Researcher: The target is a DinB family protein from Chloroflexota, possibly a single domain of it: MTIIDNQMLWRQFGVAIDMFSDALRDCPEELWEKRLWEDRPDQWVAAGFSAFWYLCYHTLFWLDLYLTGAEEGFAPPAPFDLVEMDAGEVLPRTYTREELLRYLEYCRRKCQETIGALSTEQAYRLCRFPWGELPFAELQLYNLRHVQEHAAQLRMFLGQQAGKSTG

The starting minibinder is: SSLSPRQLEFLRRFVELARDEYRERGLEMPPVDVEDDADVAAFFRDNAEVLRGVFREALEAGEELGLSPEQVYKIISRYQPH

Modeller: All structures and effects on binding here are computed estimates, untested by experiment.

Researcher: Would changing the binder's His82 to Gln likely compromise its hold on the target?

Modeller: Unlikely; the predicted hold tightens, and this design becomes the incumbent. His82, at the tip of the binder's tail, rests against the target's His58, Trp62 and His146 and hydrogen bonds to Tyr66. Gln keeps the Trp62 contact and the backbone hydrogen bonds to the target's Tyr142 and His146, and now bonds to Tyr66 through its backbone too. A flexible side chain may let the tail settle better.

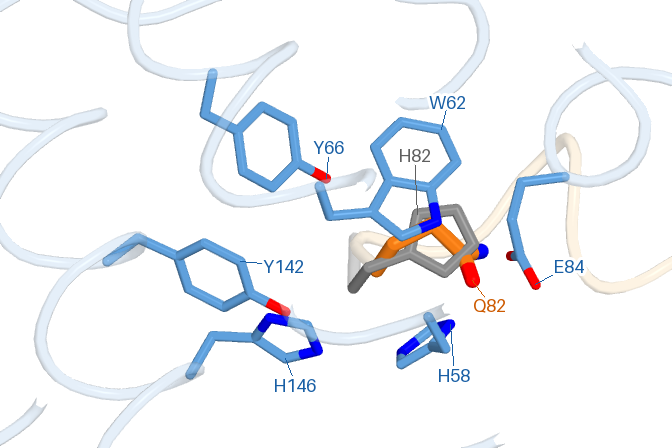
His82 to Gln near the target's Trp62, Tyr66, Tyr142 and His146, with the old side chain gray, the new one orange and target residues blue. In every panel, a dashed line is a polar contact in that particular model; some don't hold up in repeat predictions, and the text doesn't count them.

Researcher: Is the binder's Pro81 to Phe deleterious to binding?

Modeller: Yes, it is predicted to be deleterious. The proline lies against the target's Trp131 and Tyr142. Phe keeps both and also reaches Tyr66, Phe129 and Leu134, so more contact need not help. Proline's ring restricts the backbone, which may keep the tail in position.

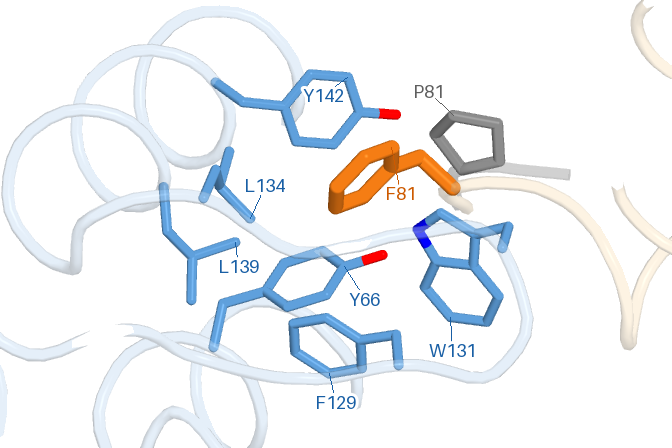
Pro81 to Phe among the target's Tyr66, Phe129, Trp131, Leu134 and Tyr142.

Researcher: True or false: Phe55 to Lys, in the binder's second helix, would favor binding.

Modeller: True, by prediction, and the change is carried forward. Phe touches the target's Pro41 and Trp44. Lys still lies along Trp44, but also meets Gln43 and hydrogen bonds to the backbone of Arg40 and Gln43. The binder's Leu51 trades side-chain contact with Trp44 for a backbone hydrogen bond, and its Ala58 and Leu59 now touch that ring. Lysine seems to suit this target loop by offering a greasy stem and a polar tip.

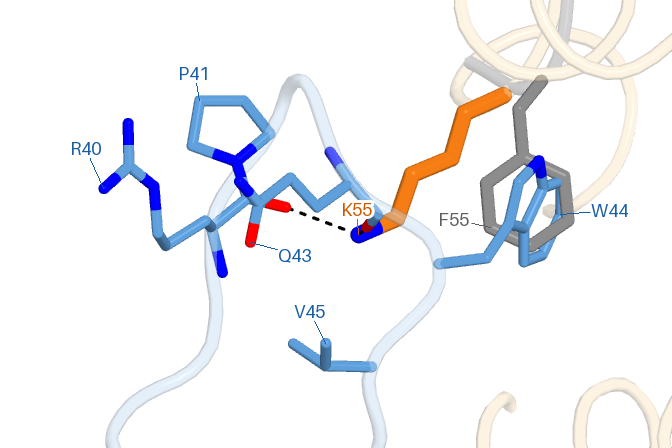
Phe55 to Lys beside the target's Arg40, Pro41, Gln43 and Trp44.

Researcher: Does Tyr79 to Met, in the binder's third helix, leave affinity intact?

Modeller: No, predicted affinity drops sharply. Both side chains touch the target's Pro130. The binder's Arg78 gains a salt bridge to the target's Glu71, while the binder's Lys74 loses a hydrogen bond to the target's Tyr54. A flat aromatic ring probably seats against proline better than a flexible chain does.

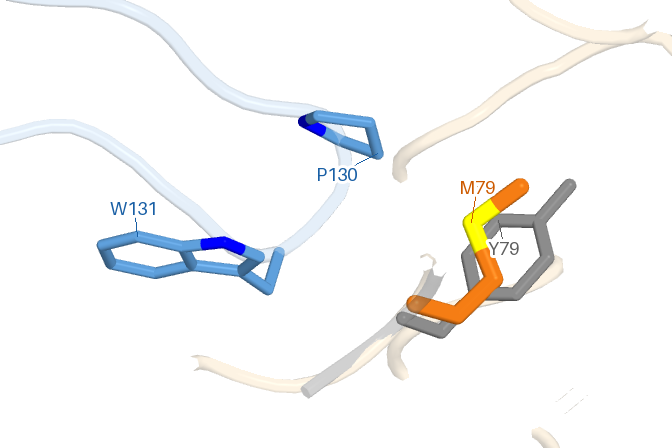
Tyr79 to Met near the target's Pro130 and Trp131.

Researcher: With Lys55 in place, would changing the binder's Gln82 to His likely compromise the hold?

Modeller: Yes, it likely would, so Gln stays. His touches the target's Trp62, Tyr66 and His146, but keeps only the backbone hydrogen bond to Tyr142, losing those to Tyr66 and His146. This supports the idea that the tail's backbone bonding matters.

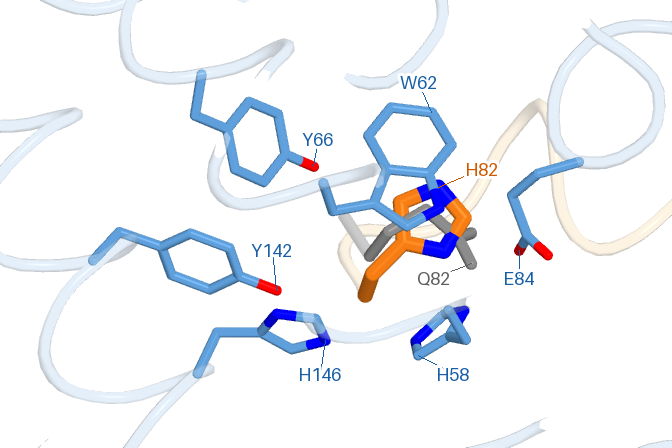
Gln82 to His near the target's Trp62, Tyr66, Tyr142 and His146.

Researcher: Is Arg52 to Gly, in the binder's second helix, deleterious?

Modeller: No, it is predicted to be advantageous, and this becomes the incumbent. Arg leans on the target's Asp42 and Gln43, whereas Gly only grazes the stretch from Pro41 to Trp44. The binder's Gln71 also loses contact with the target's Gly88. Removing a long side chain may give the target loop room, though the contacts alone don't explain the gain.

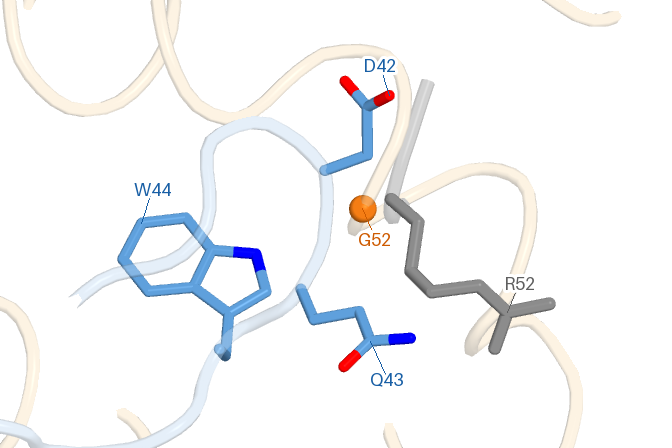
Arg52 to Gly beside the target's Asp42, Gln43 and Trp44.

Researcher: True or false: Ile76 to Leu, in the binder's third helix, would favor binding.

Modeller: False; it is expected to disfavor binding. Both residues touch the target's Trp44, so the contacts give no reason. They differ in branching, which could alter the fit against the ring.

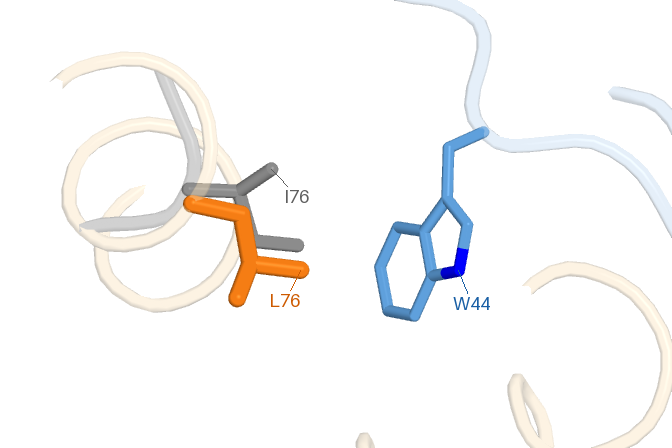
Ile76 to Leu next to the target's Trp44.

Researcher: Does the binder's Gln82 to Trp leave affinity intact?

Modeller: No, computed affinity drops. The large ring reaches different target residues, including Trp37, Val45, Phe49 and His150. Its backbone bonds to the target's His58 and His146 instead of Tyr66 and Tyr142. Elsewhere, the salt bridge that the binder's Lys55 makes to the target's Asp39 in the incumbent is lost, as is the binder's Leu51 bond to Trp44. Accommodating that bulk seems to disturb distant contacts.

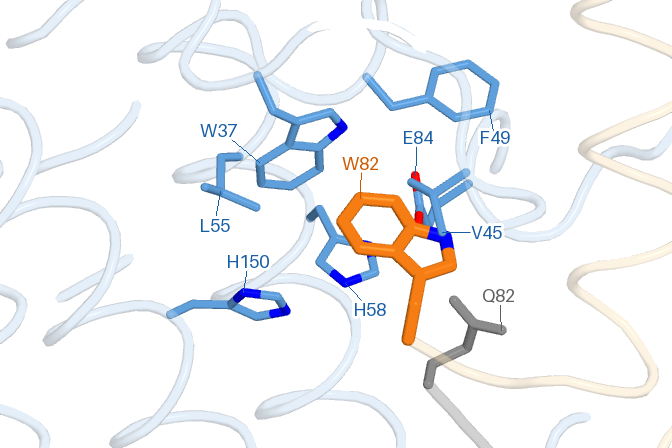
Gln82 to Trp among the target's Trp37, Val45, Phe49, His58 and His150.

Researcher: Would the binder's Pro81 to Lys likely compromise the hold?

Modeller: Yes, the predicted hold weakens severely. No reliable bound arrangement emerges, so its contacts are unknown. Presumably a flexible, charged residue is a poor substitute for a rigid ring against the target's Trp131 and Tyr142.

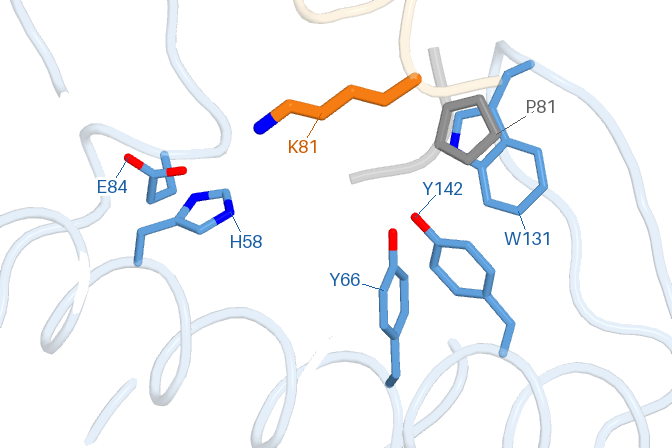
Pro81 to Lys, laid onto the earlier design's pose, near the target's Trp131 and Tyr142.

Researcher: Is Leu59 to Phe, in the binder's second helix, deleterious?

Modeller: Yes, strongly so in the prediction. Phe touches the target's Trp44 as Leu does, but the binder's Val72 loses that ring, its Lys55 loses the target's Asp39, and its Lys74 loses the target's Tyr54. The space around the tryptophan may be too tight for the larger residue.

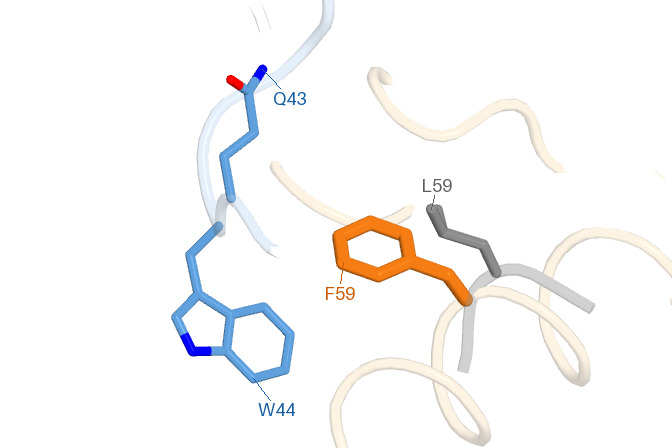
Leu59 to Phe beside the target's Gln43 and Trp44.

Researcher: True or false: the binder's Lys55 to Glu would favor binding.

Modeller: False; it is predicted to disfavor binding greatly. Glu touches the target's Pro41 and Trp44, but gives up the Asp39 salt bridge and the hydrogen bonds to the Arg40 and Gln43 backbone. A carboxylate cannot donate those bonds and would tend to repel aspartate. The binder's Leu51, Leu59 and Val72 also lose their links to Trp44, and new contacts with the target's Glu89 don't compensate.

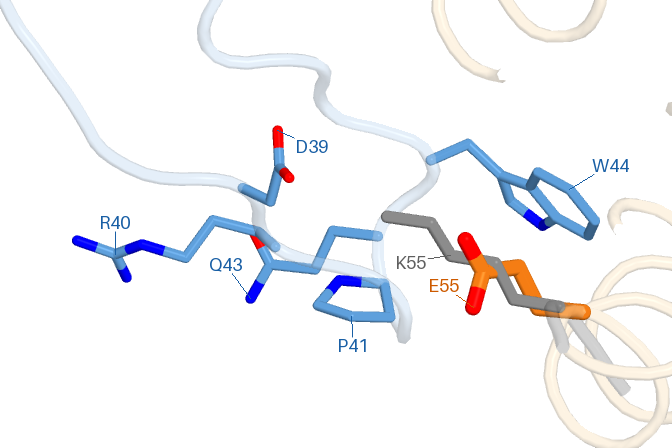
Lys55 to Glu near the target's Asp39, Arg40, Gln43 and Trp44.

Researcher: Does the binder's Lys55 to Leu leave affinity intact?

Modeller: No, modelled affinity falls steeply. Leu contacts the target's Pro41, Asp42 and Trp44 but makes none of lysine's polar bonds. The binder's Leu51, Ala58 and Leu59 lose their links to Trp44, and its Glu70 comes close to the like-charged Asp39 of the target. Simply avoiding a negative charge at position 55 appears insufficient.

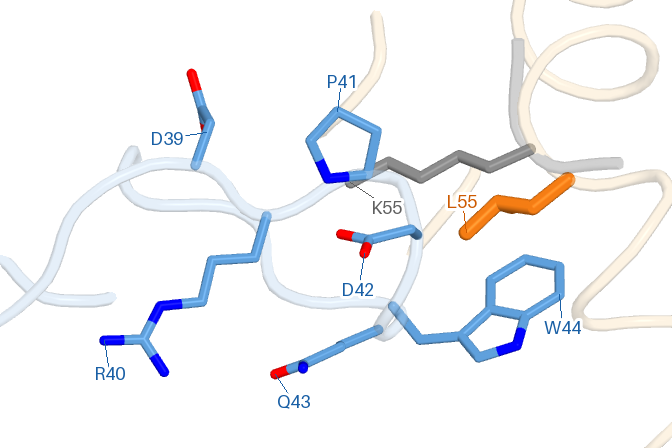
Lys55 to Leu near the target's Asp39, Pro41, Asp42 and Trp44.

Researcher: Would Asp37 to Asn, in the binder's second helix, likely compromise the hold?

Modeller: Unlikely; the predicted hold stays about the same, and the incumbent keeps Asp. The two similarly shaped residues both touch the target's Pro130, suggesting that the charge matters little there.

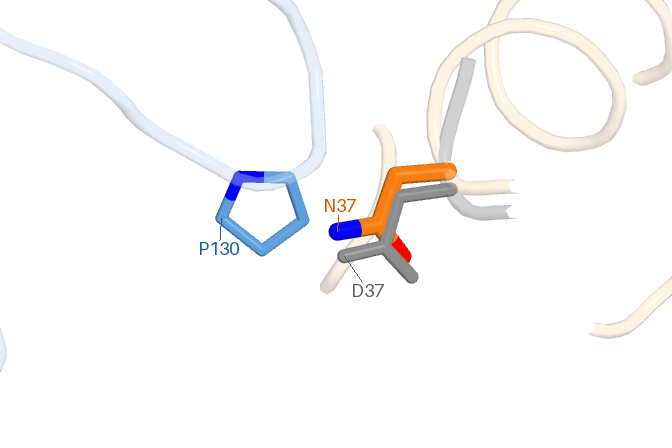
Asp37 to Asn next to the target's Pro130.

Researcher: Is the binder's Ile76 to Val deleterious?

Modeller: Yes, the prediction has it deleterious. Val keeps isoleucine's branching near the backbone and still touches the target's Trp44. Branching alone therefore can't account for the preference, and the contacts leave it unexplained.

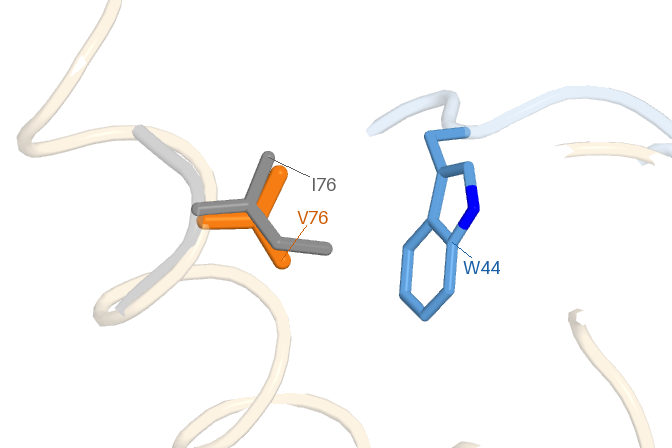
Ile76 to Val next to the target's Trp44.

Researcher: True or false: the binder's Ile76 to Gly would favor binding.

Modeller: False; predicted binding is essentially unaffected, and Ile stays. Gly makes no consistent contact with the target, so this touch on Trp44 appears dispensable. That Leu and Val fare worse than no side chain at all warns against a simple rule about size or greasiness here.

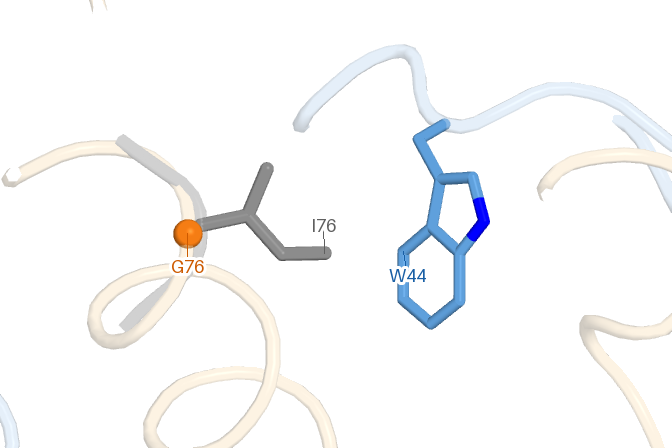
Ile76 to Gly near the target's Trp44.

Researcher: Does the binder's Lys55 to Tyr leave affinity intact?

Modeller: No, expected affinity drops. Tyr rests on the target's Pro41, Asp42 and Trp44, but its hydroxyl replaces neither the salt bridge nor the bonds to the loop backbone. The binder's Leu51, Leu59 and Val72 lose their links to Trp44, while its Ser4 and Gln71 gain hydrogen bonds to the target's Glu89. Lysine's charged tip again seems to be what is missing.

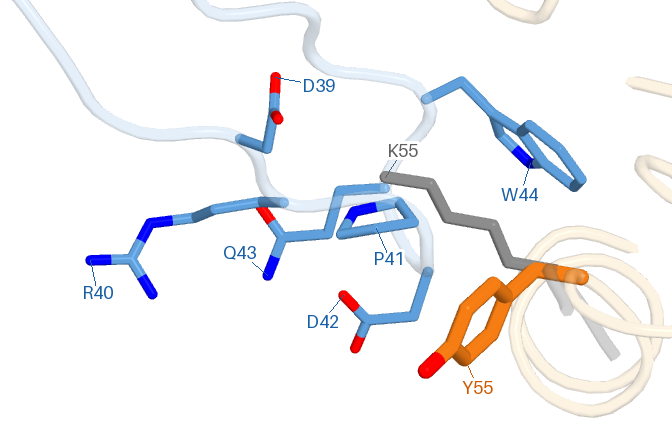
Lys55 to Tyr near the target's Asp39, Pro41, Asp42 and Trp44.

Researcher: Would Ala58 to Tyr, in the binder's second helix, likely compromise the hold?

Modeller: Yes, the predicted hold is far weaker. Tyr touches the target's Trp44 as Ala does, but the binder's Leu51 loses its backbone bond to Trp44 and its Lys55 loses the bridge to Asp39. The added bulk probably nudges the target loop out of position.

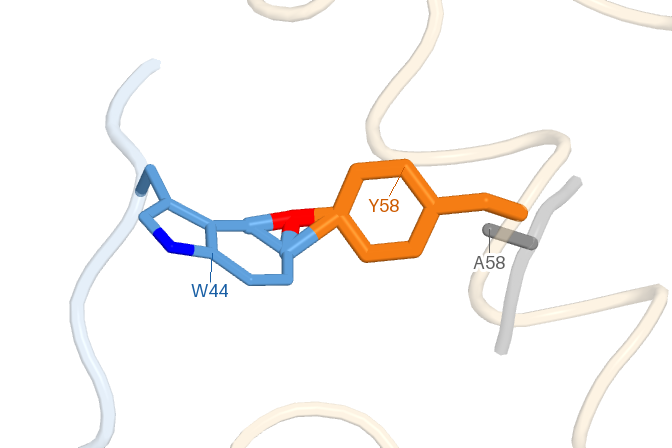
Ala58 to Tyr next to the target's Trp44.

Researcher: Which design is best overall?

Modeller: The one carrying Arg52 to Gly, Phe55 to Lys and His82 to Gln. It is predicted to bind far better than the start, with a confidently modelled interface: SSLSPRQLEFLRRFVELARDEYRERGLEMPPVDVEDDADVAAFFRDNAEVLGGVKREALEAGEELGLSPEQVYKIISRYQPQ

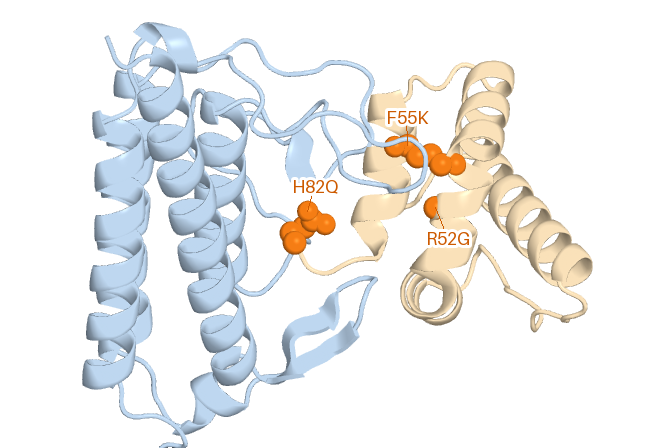
The final complex, with the target pale blue, the binder pale orange and the side chains that differ from the start as orange spheres.

Researcher: What does this target want from a binder?

Modeller: The predictions favor a snug, mostly hydrophobic seat for the target's Trp44, formed by the binder's Phe14, Ala58, Leu59, Val72 and Ile76, with a backbone hydrogen bond from Leu51. They favor Lys at binder position 55, able to reach the target's Asp39 and loop backbone, and Gly over Arg at 52.

Near the binder's tail, they favor Tyr79 against the target's Pro130, rigid Pro81 against Trp131 and Tyr142, and Gln82, whose backbone bonds to Tyr66 and Tyr142. The binder's Glu70, Tyr73 and Lys74 cover the target's Phe49, and Lys74 also bonds to Tyr54 and Glu84, though no trial changes these positions.

The predictions disfavor aromatic bulk at binder positions 58, 59, 81 and 82, acidic or uncharged replacements for Lys55, Met at 79, Lys at 81, and Leu or Val at 76. They tolerate Asn at 37 and Gly at 76.